A tryptophan on one of the target's loops offers its broad indole ring to the binder, at a site built from loops and strands. The target is an F5/8 type C domain-containing protein from Scleractinia, the stony corals, and the sequence may be just one domain of it.

Target sequence: MQSGKIRDNQLTASSHAKHFEAFKARLHGQSCWRSVQNDTGEFLEINFSSQKTYVNGISTQGDPQADNWTQQYYVAYYWGSVWKNLTQAYIEDVKIFQGNWDRTSTIIHPLEQRFYATAVRIYPLKWHGNIALRLELYSC

Starting design: NNLLSGQYGSNPTFEDKKAMRELQIREAEQKAIEHPDDAAYYLGMAALTRRELASLERRHAEAQQ

Predicted complex (target, then binder):
């Protein structure tokens, strides 16, 4: 049931540009989240309200209204009372996800390294125009 | 999946995008065969990717009109 449904109060962010609040980052929505600055420290957060969630997939889209999209990102998750970076299988390097290249494409990543979390953060690393995201997490 | 991520950089063509989706579908369907206990997950990912491929083809066809 939880796949494909992120509630407005589950989405927060490090910052947001006017009219581009975190809750607007629903996949297939008419708007998006945009950070206030184009800085690698910015993030979009999904909080599962202390509910343990097994995350097995991620999809992203860009800004549906203008040429803004996130090209690369990494993922952190909250588990065991700490934030952890999602790493590549068999090594400890942070996994760098290849993201979007246009406004409309859905970039789907099945996860090889699936994880339990009560919260997840997406940290943009490279972007076209401004940082912008629409997002969905998949779970069982 | 990111198998083609290094190939389509910042400006992939329609053909690049389509090929990436087709490869992702084939890989997911193959993993469903290889991992029967997890087949529903992999077939679900293939289905998501088939919907995106269809959307990509519709957008491309509309742009050609």
């Amino acid at each position: 049931m939880q796949s494909g449904k992120i509630r407005d109060n589950q989405l927060t962010a490090s910052s947001h540009a006017k009219h581009f609040e975190a809750f607007k980052a629903r996949l297939h929505g008419q708007s998006c989240w945009r950070s206030v600055q184009n800085d690698t420290g910015e993030f979009l957060e999904i909080n599962f309200s202390s509910q343990k969630t097994y995350v097995n997939g991620i999809s992203t889209q860009g800004d549906p209204q203008a040429d803004n999209w996130t090209q690369q990102y990494y993922v952190a998750y909250y588990w065991g009372s700490v934030w952890k970076n999602l790493t590549q299988a068999y090594i400890e390097d942070v996994k760098i996800f290849q993201g979007n290249w246009d406004r409309t494409s859905t970039i789907i990543h099945p996860l090889e390294q699936r994880f339990y979390a009560t919260a997840v953060r997406i940290y943009p690393l490279k972007w076209h125009g401004n940082i912008a995201l629409r997002l969905e997490l998949y779970s069982c | 999946n990111n198998l083609l991520s290094g190939q389509y950089g910042s400006n992939p063509t329609f053909e690049d995008k389509k090929a990436m989706r087709e490869l992702q579908i084939r890989e997911a369907e193959q993993k469903a065969i290889e991992h029967p206990d997890d087949a529903a997950y992999y077939l679900g990912m293939a289905a998501l990717t088939r919907r995106e491929l269809a959307s990509l083809e519709r957008r491309h066809a509309e742009a050609q009109q």

The binder is a 65-residue minibinder with two helices along the site. Each design mutates the baseline, the best binder so far. All structures and binding effects are model predictions, and experiments might disagree.

## Design 1: N2S+R21H+R59E

Binder Asn2 has no steady contact, Arg21 in helix 1 hydrogen-bonds to the target's Thr106 backbone, and Arg59 in helix 2 bonds to and rests on target Thr104. For N2S+R21H+R59E, the model expects binding to fall sharply. The binder cannot be placed with confidence. Shortening one arginine and reversing the other's charge could cost both anchors, but no mutation is isolated.

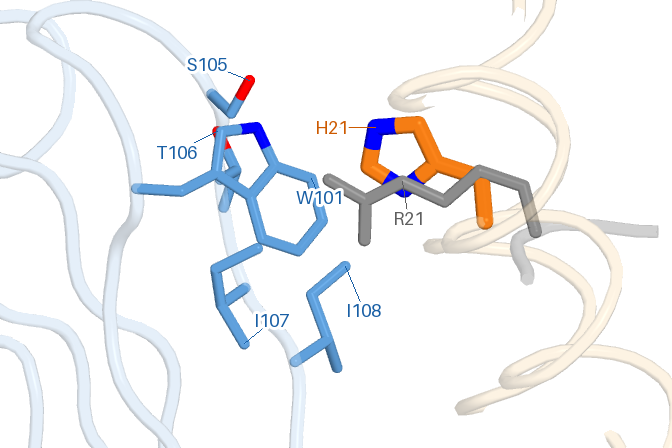
R21H near target Trp101, Thr106 and Ile108, with the old side chain gray, the new one orange and target residues blue. Only one of the repeated predictions is pictured each time, with dashes for its possible hydrogen bonds; some don't hold up in repeat predictions, and the text doesn't count them.

## Design 2: L48M

Binder Leu48, in helix 2, lies against the target's strand residue Tyr138. Scored the L48M variant; predicted verdict strongly detrimental. No reliable pose emerges. Methionine is also hydrophobic, so leucine's compact, branched shape may be what matters.

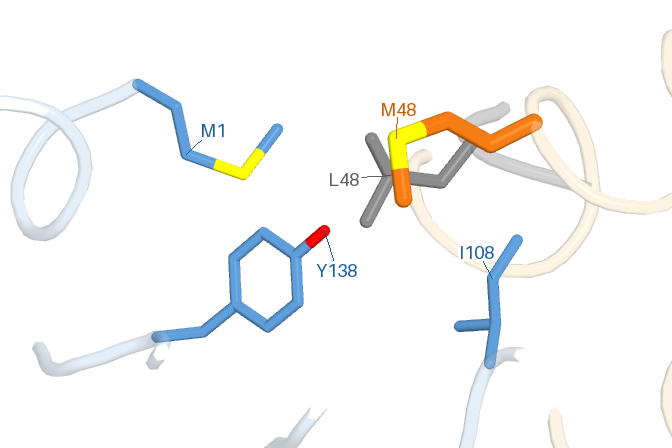
L48M with target Ile108 and Tyr138.

## Design 3: E52D

Binder Glu52, in helix 2, rests on target Ser105 and Thr106, hydrogen-bonding to the latter's backbone and side chain. Should E52D be made, recognition of the target is predicted to deteriorate badly. The placement becomes uncertain. Aspartate keeps the charge but is one methylene shorter, probably too short to reach Thr106.

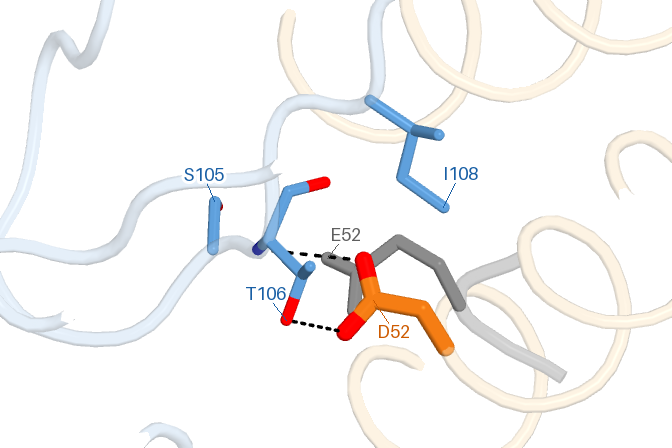
E52D with target Ser105, Thr106 and Ile108.

## Design 4: Y41D

Binder Tyr41, in helix 2, hydrogen-bonds to the backbones of target Asn56 and Leu111 and lies against Asn56, Pro110 and Arg114. For Y41D, the model expects binding to drop steeply. Asp41 bonds only to Asn56. The binder shifts, gaining contact with target Gln98 and Pro110 but losing links to Asp102, Thr104 and Ser105. A short, charged side chain seems a poor fit here.

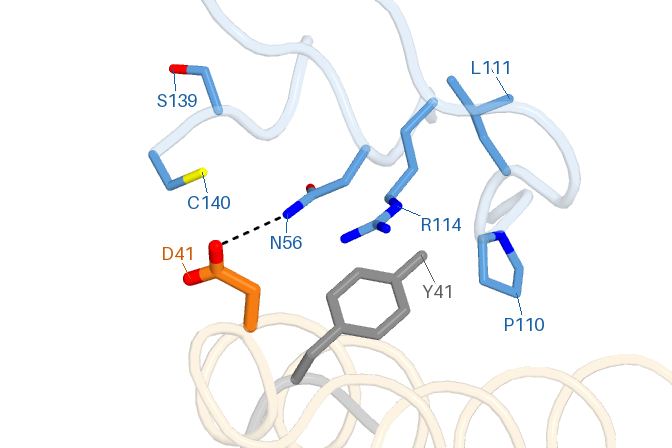
Y41D with target Asn56, Pro110, Leu111 and Arg114.

## Design 5: P12F+K31E+Y42K

Binder Pro12, in a loop, sits against target Trp101, Lys31 grazes target Glu112, and Tyr42 hydrogen-bonds to target Arg114. Scored the P12F+K31E+Y42K variant; predicted verdict heavily detrimental. The model finds no dependable arrangement. Glu31 and Lys42 would each face a like charge, and the loop loses proline's rigidity; any of these could be responsible.

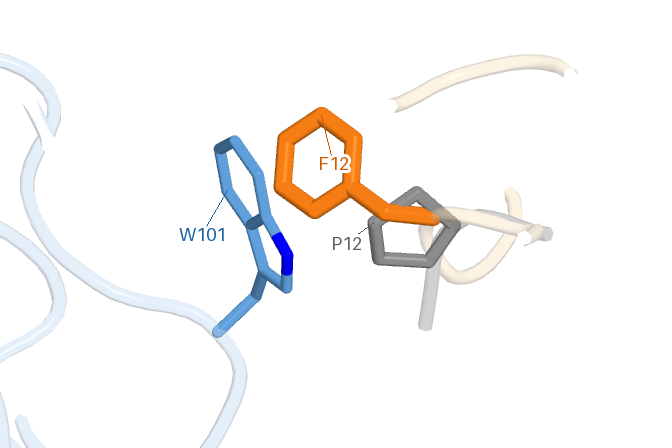
P12F, laid onto the baseline pose, beside target Trp101.

## Design 6: Y8L+K31R+M45R

Binder Tyr8 leans on target Trp101, Lys31 brushes target Glu112, and Met45 in helix 2 covers target Pro110 and Tyr138. Should Y8L+K31R+M45R be made, recognition is expected to worsen greatly. The docking is unresolved. Forcing arginine's charge onto a nonpolar patch is a plausible cause, though the lost aromatic ring at position 8 may contribute.

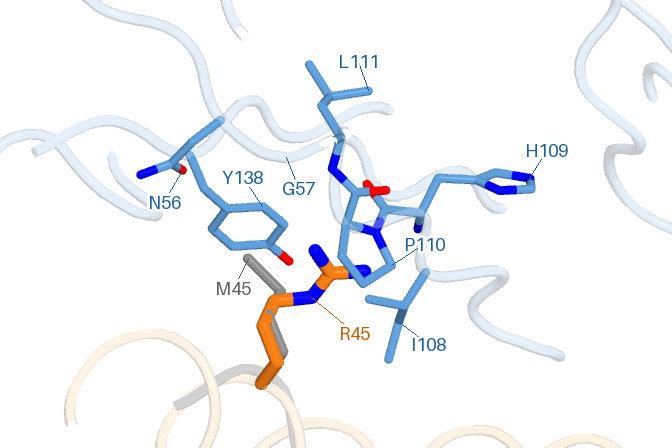
M45R, laid onto the baseline pose, with target Ile108, Pro110 and Tyr138.

## Design 7: E52Y

Binder Glu52 still holds target Thr106 by backbone and side chain. For E52Y, the model expects binding to fall a long way. No trustworthy pose remains. With both the shorter aspartate and the bulkier tyrosine faring poorly, this spot appears to need a carboxylate at glutamate's reach.

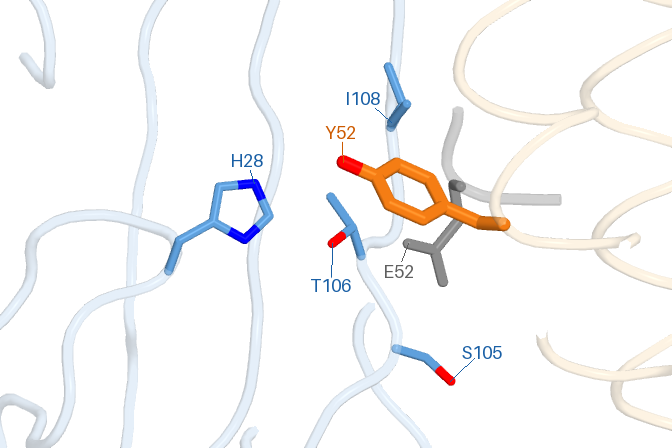
E52Y with target Ser105, Thr106 and Ile108.

## Design 8: R59A

Binder Arg59, late in helix 2, lies along target Thr104 and hydrogen-bonds to it. Scored the R59A variant; predicted verdict severely detrimental. The model cannot settle the binder on the target. Alanine supplies neither reach nor a donor group, suggesting that the starting pose depends on this tether.

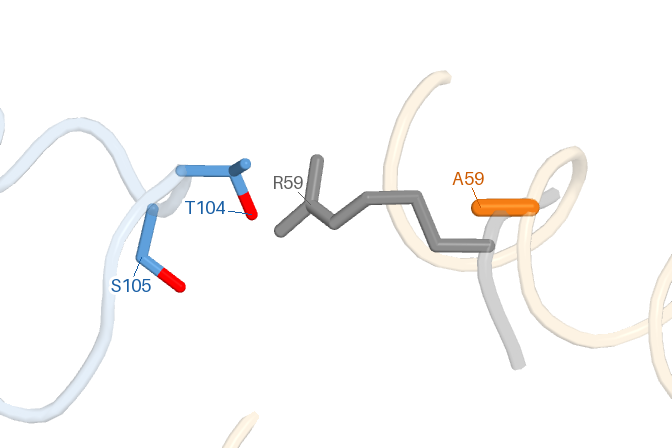
R59A with target Thr104 and Ser105.

## Design 9: Y41Q

Binder Tyr41 lies among target Asn56, Pro110 and Arg114, bonding to the Asn56 and Leu111 backbones. Should Y41Q be made, recognition is predicted to improve, and this becomes the baseline. Gln41 hydrogen-bonds to target Asn56 and the Ser139 backbone.

The binder shifts: its Met20 meets target Gln98, Arg21 settles against Trp101, and Gln24 bonds to His109. It gives up the same links as with Y41D, including the one from Arg59 to target Thr104. Since both variants move the binder, removing the ring is evidently not enough; glutamine's longer, neutral amide probably suits the spot better than aspartate.

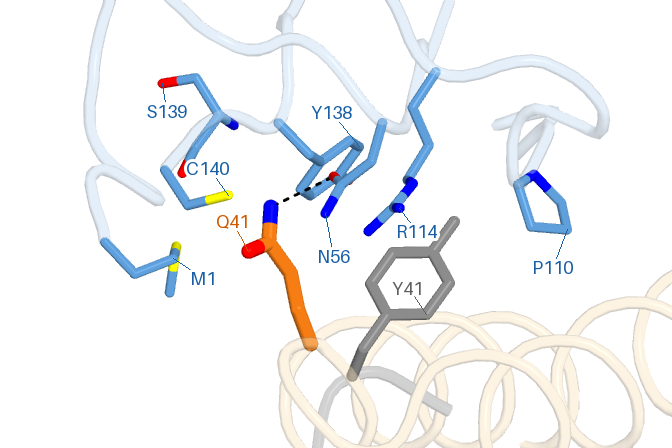
Y41Q with target Asn56, Pro110, Arg114 and Ser139.

## Design 10: D38A

Binder Asp38, in the loop between the helices, now hydrogen-bonds to target Asn56 and forms a salt bridge with target Arg114. For D38A, the model expects binding to rise, and the mutation joins Y41Q in the baseline. Ala38 nestles against target Cys140. A small nonpolar contact may be worth more here than polar bonds that require stripping water from a carboxylate.

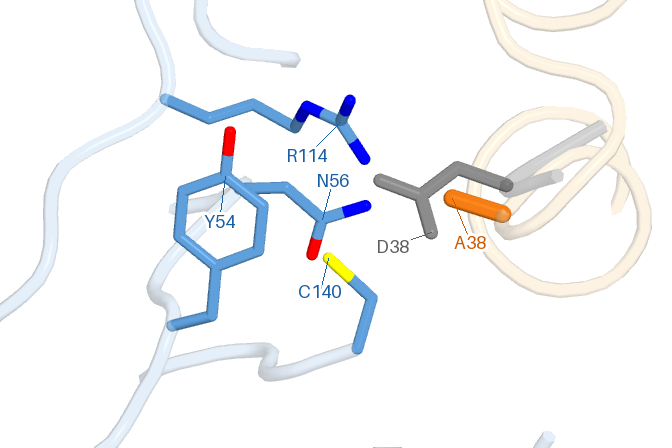
D38A with target Tyr54, Asn56, Arg114 and Cys140.

## Design 11: S55R

Binder Ser55, in helix 2, has no lasting contact with the target. Scored the S55R variant; predicted verdict inconsequential, and the baseline stays. Arg55 hydrogen-bonds to target Thr104 and Ser105 and rests on Thr104. These bonds may only just repay the cost of immobilizing a flexible side chain.

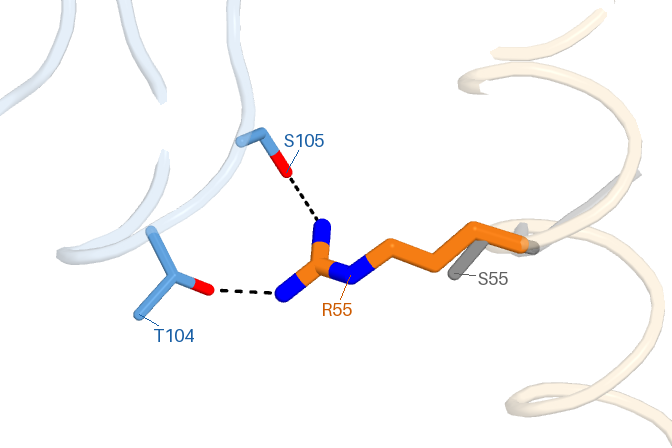
S55R with target Thr104 and Ser105.

## Design 12: Q7N

Binder Gln7, in the N-terminal loop, only skims target Gln98. Should Q7N be made, recognition is expected to continue essentially unaltered, so the mutation is not kept. Asn7 makes no steady contact, and the lost touch probably contributes little.

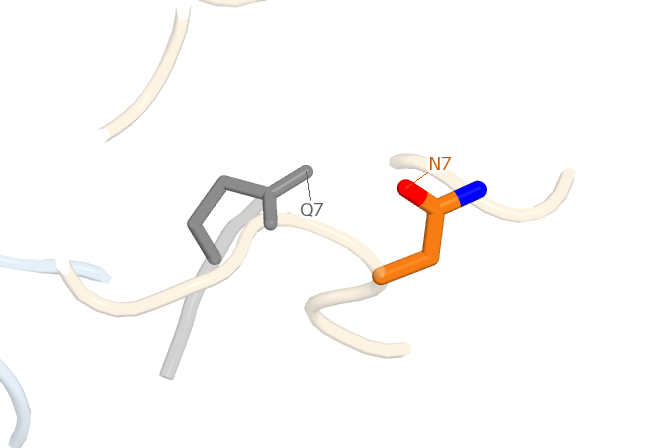
Q7N, with the old binder laid onto the new pose and no target residue near enough to draw.

## Design 13: L3F+K31F+S55R

Binder Leu3 and Ser55 have no steady contacts, while Lys31 in helix 1 rests on target Glu112 and bonds to its backbone. For L3F+K31F+S55R, the model expects binding to rise, and all three mutations enter the baseline.

Phe31 spreads across target Pro110, Leu111 and Glu112, Arg55 bonds to target Thr104, and Phe3 stays free. A close approach of like charges, binder Glu27 and target Glu112, also disappears. Because S55R alone changes little, the ring's nonpolar coverage at position 31 is a reasonable explanation, but K31F is never tested separately.

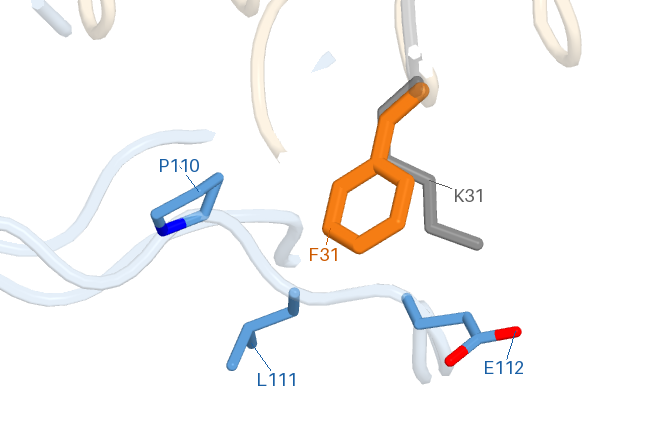
K31F with target Pro110, Leu111 and Glu112.

## Design 14: P12M+Q24R+D37E

Binder Pro12 touches target Trp101, Gln24 hydrogen-bonds to target His109 and the Ile108 backbone, and Asp37 pairs with target Arg114. Scored the P12M+Q24R+D37E variant; predicted verdict markedly detrimental. The binder moves, and none of the new residues holds a steady contact. Arginine may be too long to replace Gln24 against the strand, but the effects cannot be separated.

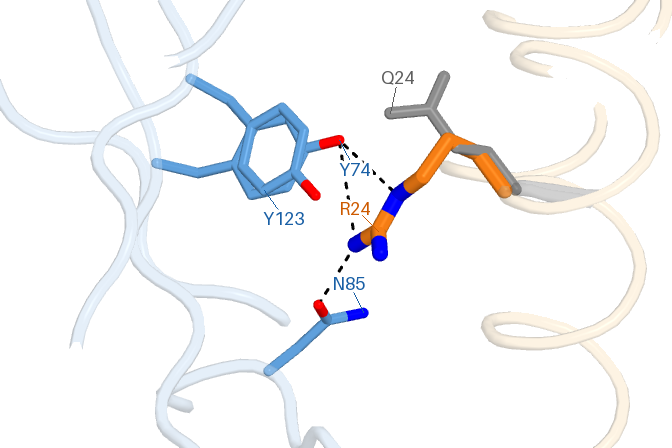
Q24R, with the old binder laid onto the new pose, near target Tyr74, Asn85 and Tyr123.

## Design 15: G6K

Binder Gly6, in the N-terminal loop, lightly brushes target Gln72 and Gln98. Should G6K be made, recognition is predicted to stay about level, and the baseline stands. Lys6 finds no steady partner, presumably remaining in solvent. Elsewhere, binder Arg55 adds a contact with target Thor104's surface.

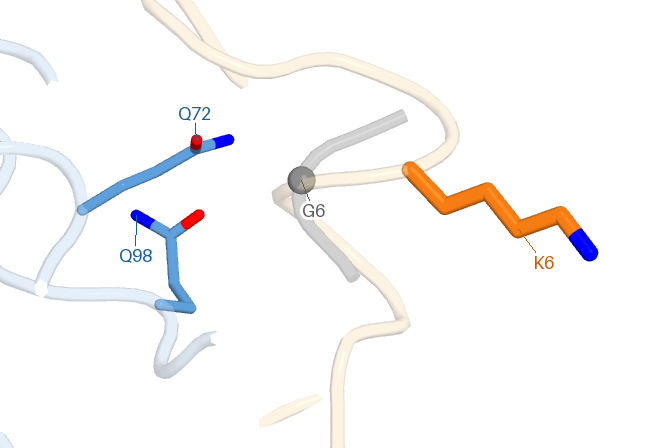
G6K with target Gln72 and Gln98.

## Design 16: E27L+D37E+A38K

Binder Glu27 grazes target Pro110, Asp37 forms a salt bridge with target Arg114, and Ala38 sits against target Cys140. For E27L+D37E+A38K, the model expects binding to fall steeply. Leu27 still only grazes Pro110, Glu37 loses the salt bridge, and Lys38 lies on target Tyr54 and Cys140. The binder shifts, parting its Gln24 from target His109 and its Gln41 from Cys140. Lysine may crowd this corner, although D37E, shared with design 14, is also suspect.

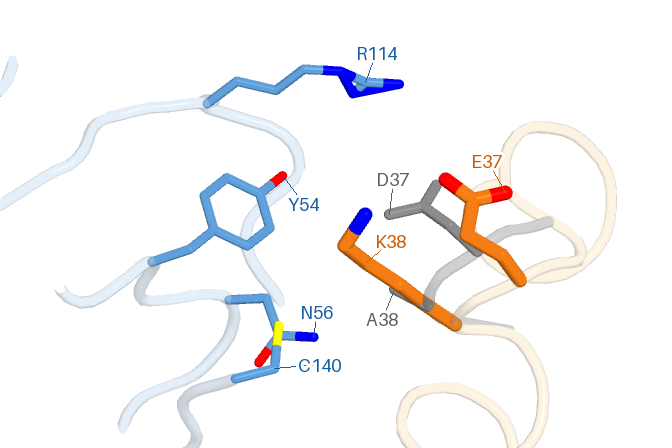
A38K and D37E with target Tyr54, Asn56, Arg114 and Cys140.

## What the target wants

The best binder is design 13, carrying L3F+K31F+D38A+Y41Q+S55R. It is predicted to bind far better than the start, with a confidently modelled interface.

Final design: NNFLSGQYGSNPTFEDKKAMRELQIREAEQFAIEHPDAAAQYLGMAALTRRELARLERRHAEAQQ

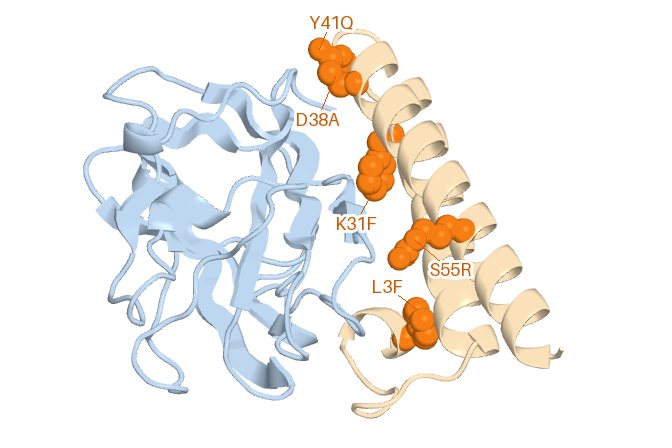
The final complex, with the target pale blue, the binder pale orange and side chains that differ from the start as orange spheres.

The predictions favor nonpolar cover over the target's Ile108, Pro110 and Tyr138, supplied by binder Ala28, Phe31, Tyr42, Met45 and Leu48. Target Trp101 is enclosed by binder Pro12, Met20 and the long side chains of Lys17 and Arg21.

Polar anchors appear to need the proper length: binder Glu52 and Arg21 for target Thr106, Gln24 for Ile108 and His109, and Asp37, alongside His35, for Arg114. Near target Cys140, the model prefers a small nonpolar residue at binder position 38 and a neutral amide at 41. An arginine reaching target Thor104 matters from position 59 in the starting pose, but adds little by itself from position 55 after the shift. Binder positions 6 and 7 seem tolerant.

The predictions argue against shortening or enlarging binder Glu52, replacing Leu48 with methionine, and putting aspartate at 41. On weaker evidence from combined mutations, they also discourage replacing Pro12, lengthening Gln24 or Asp37, and placing a long positive side chain at 38 or 45.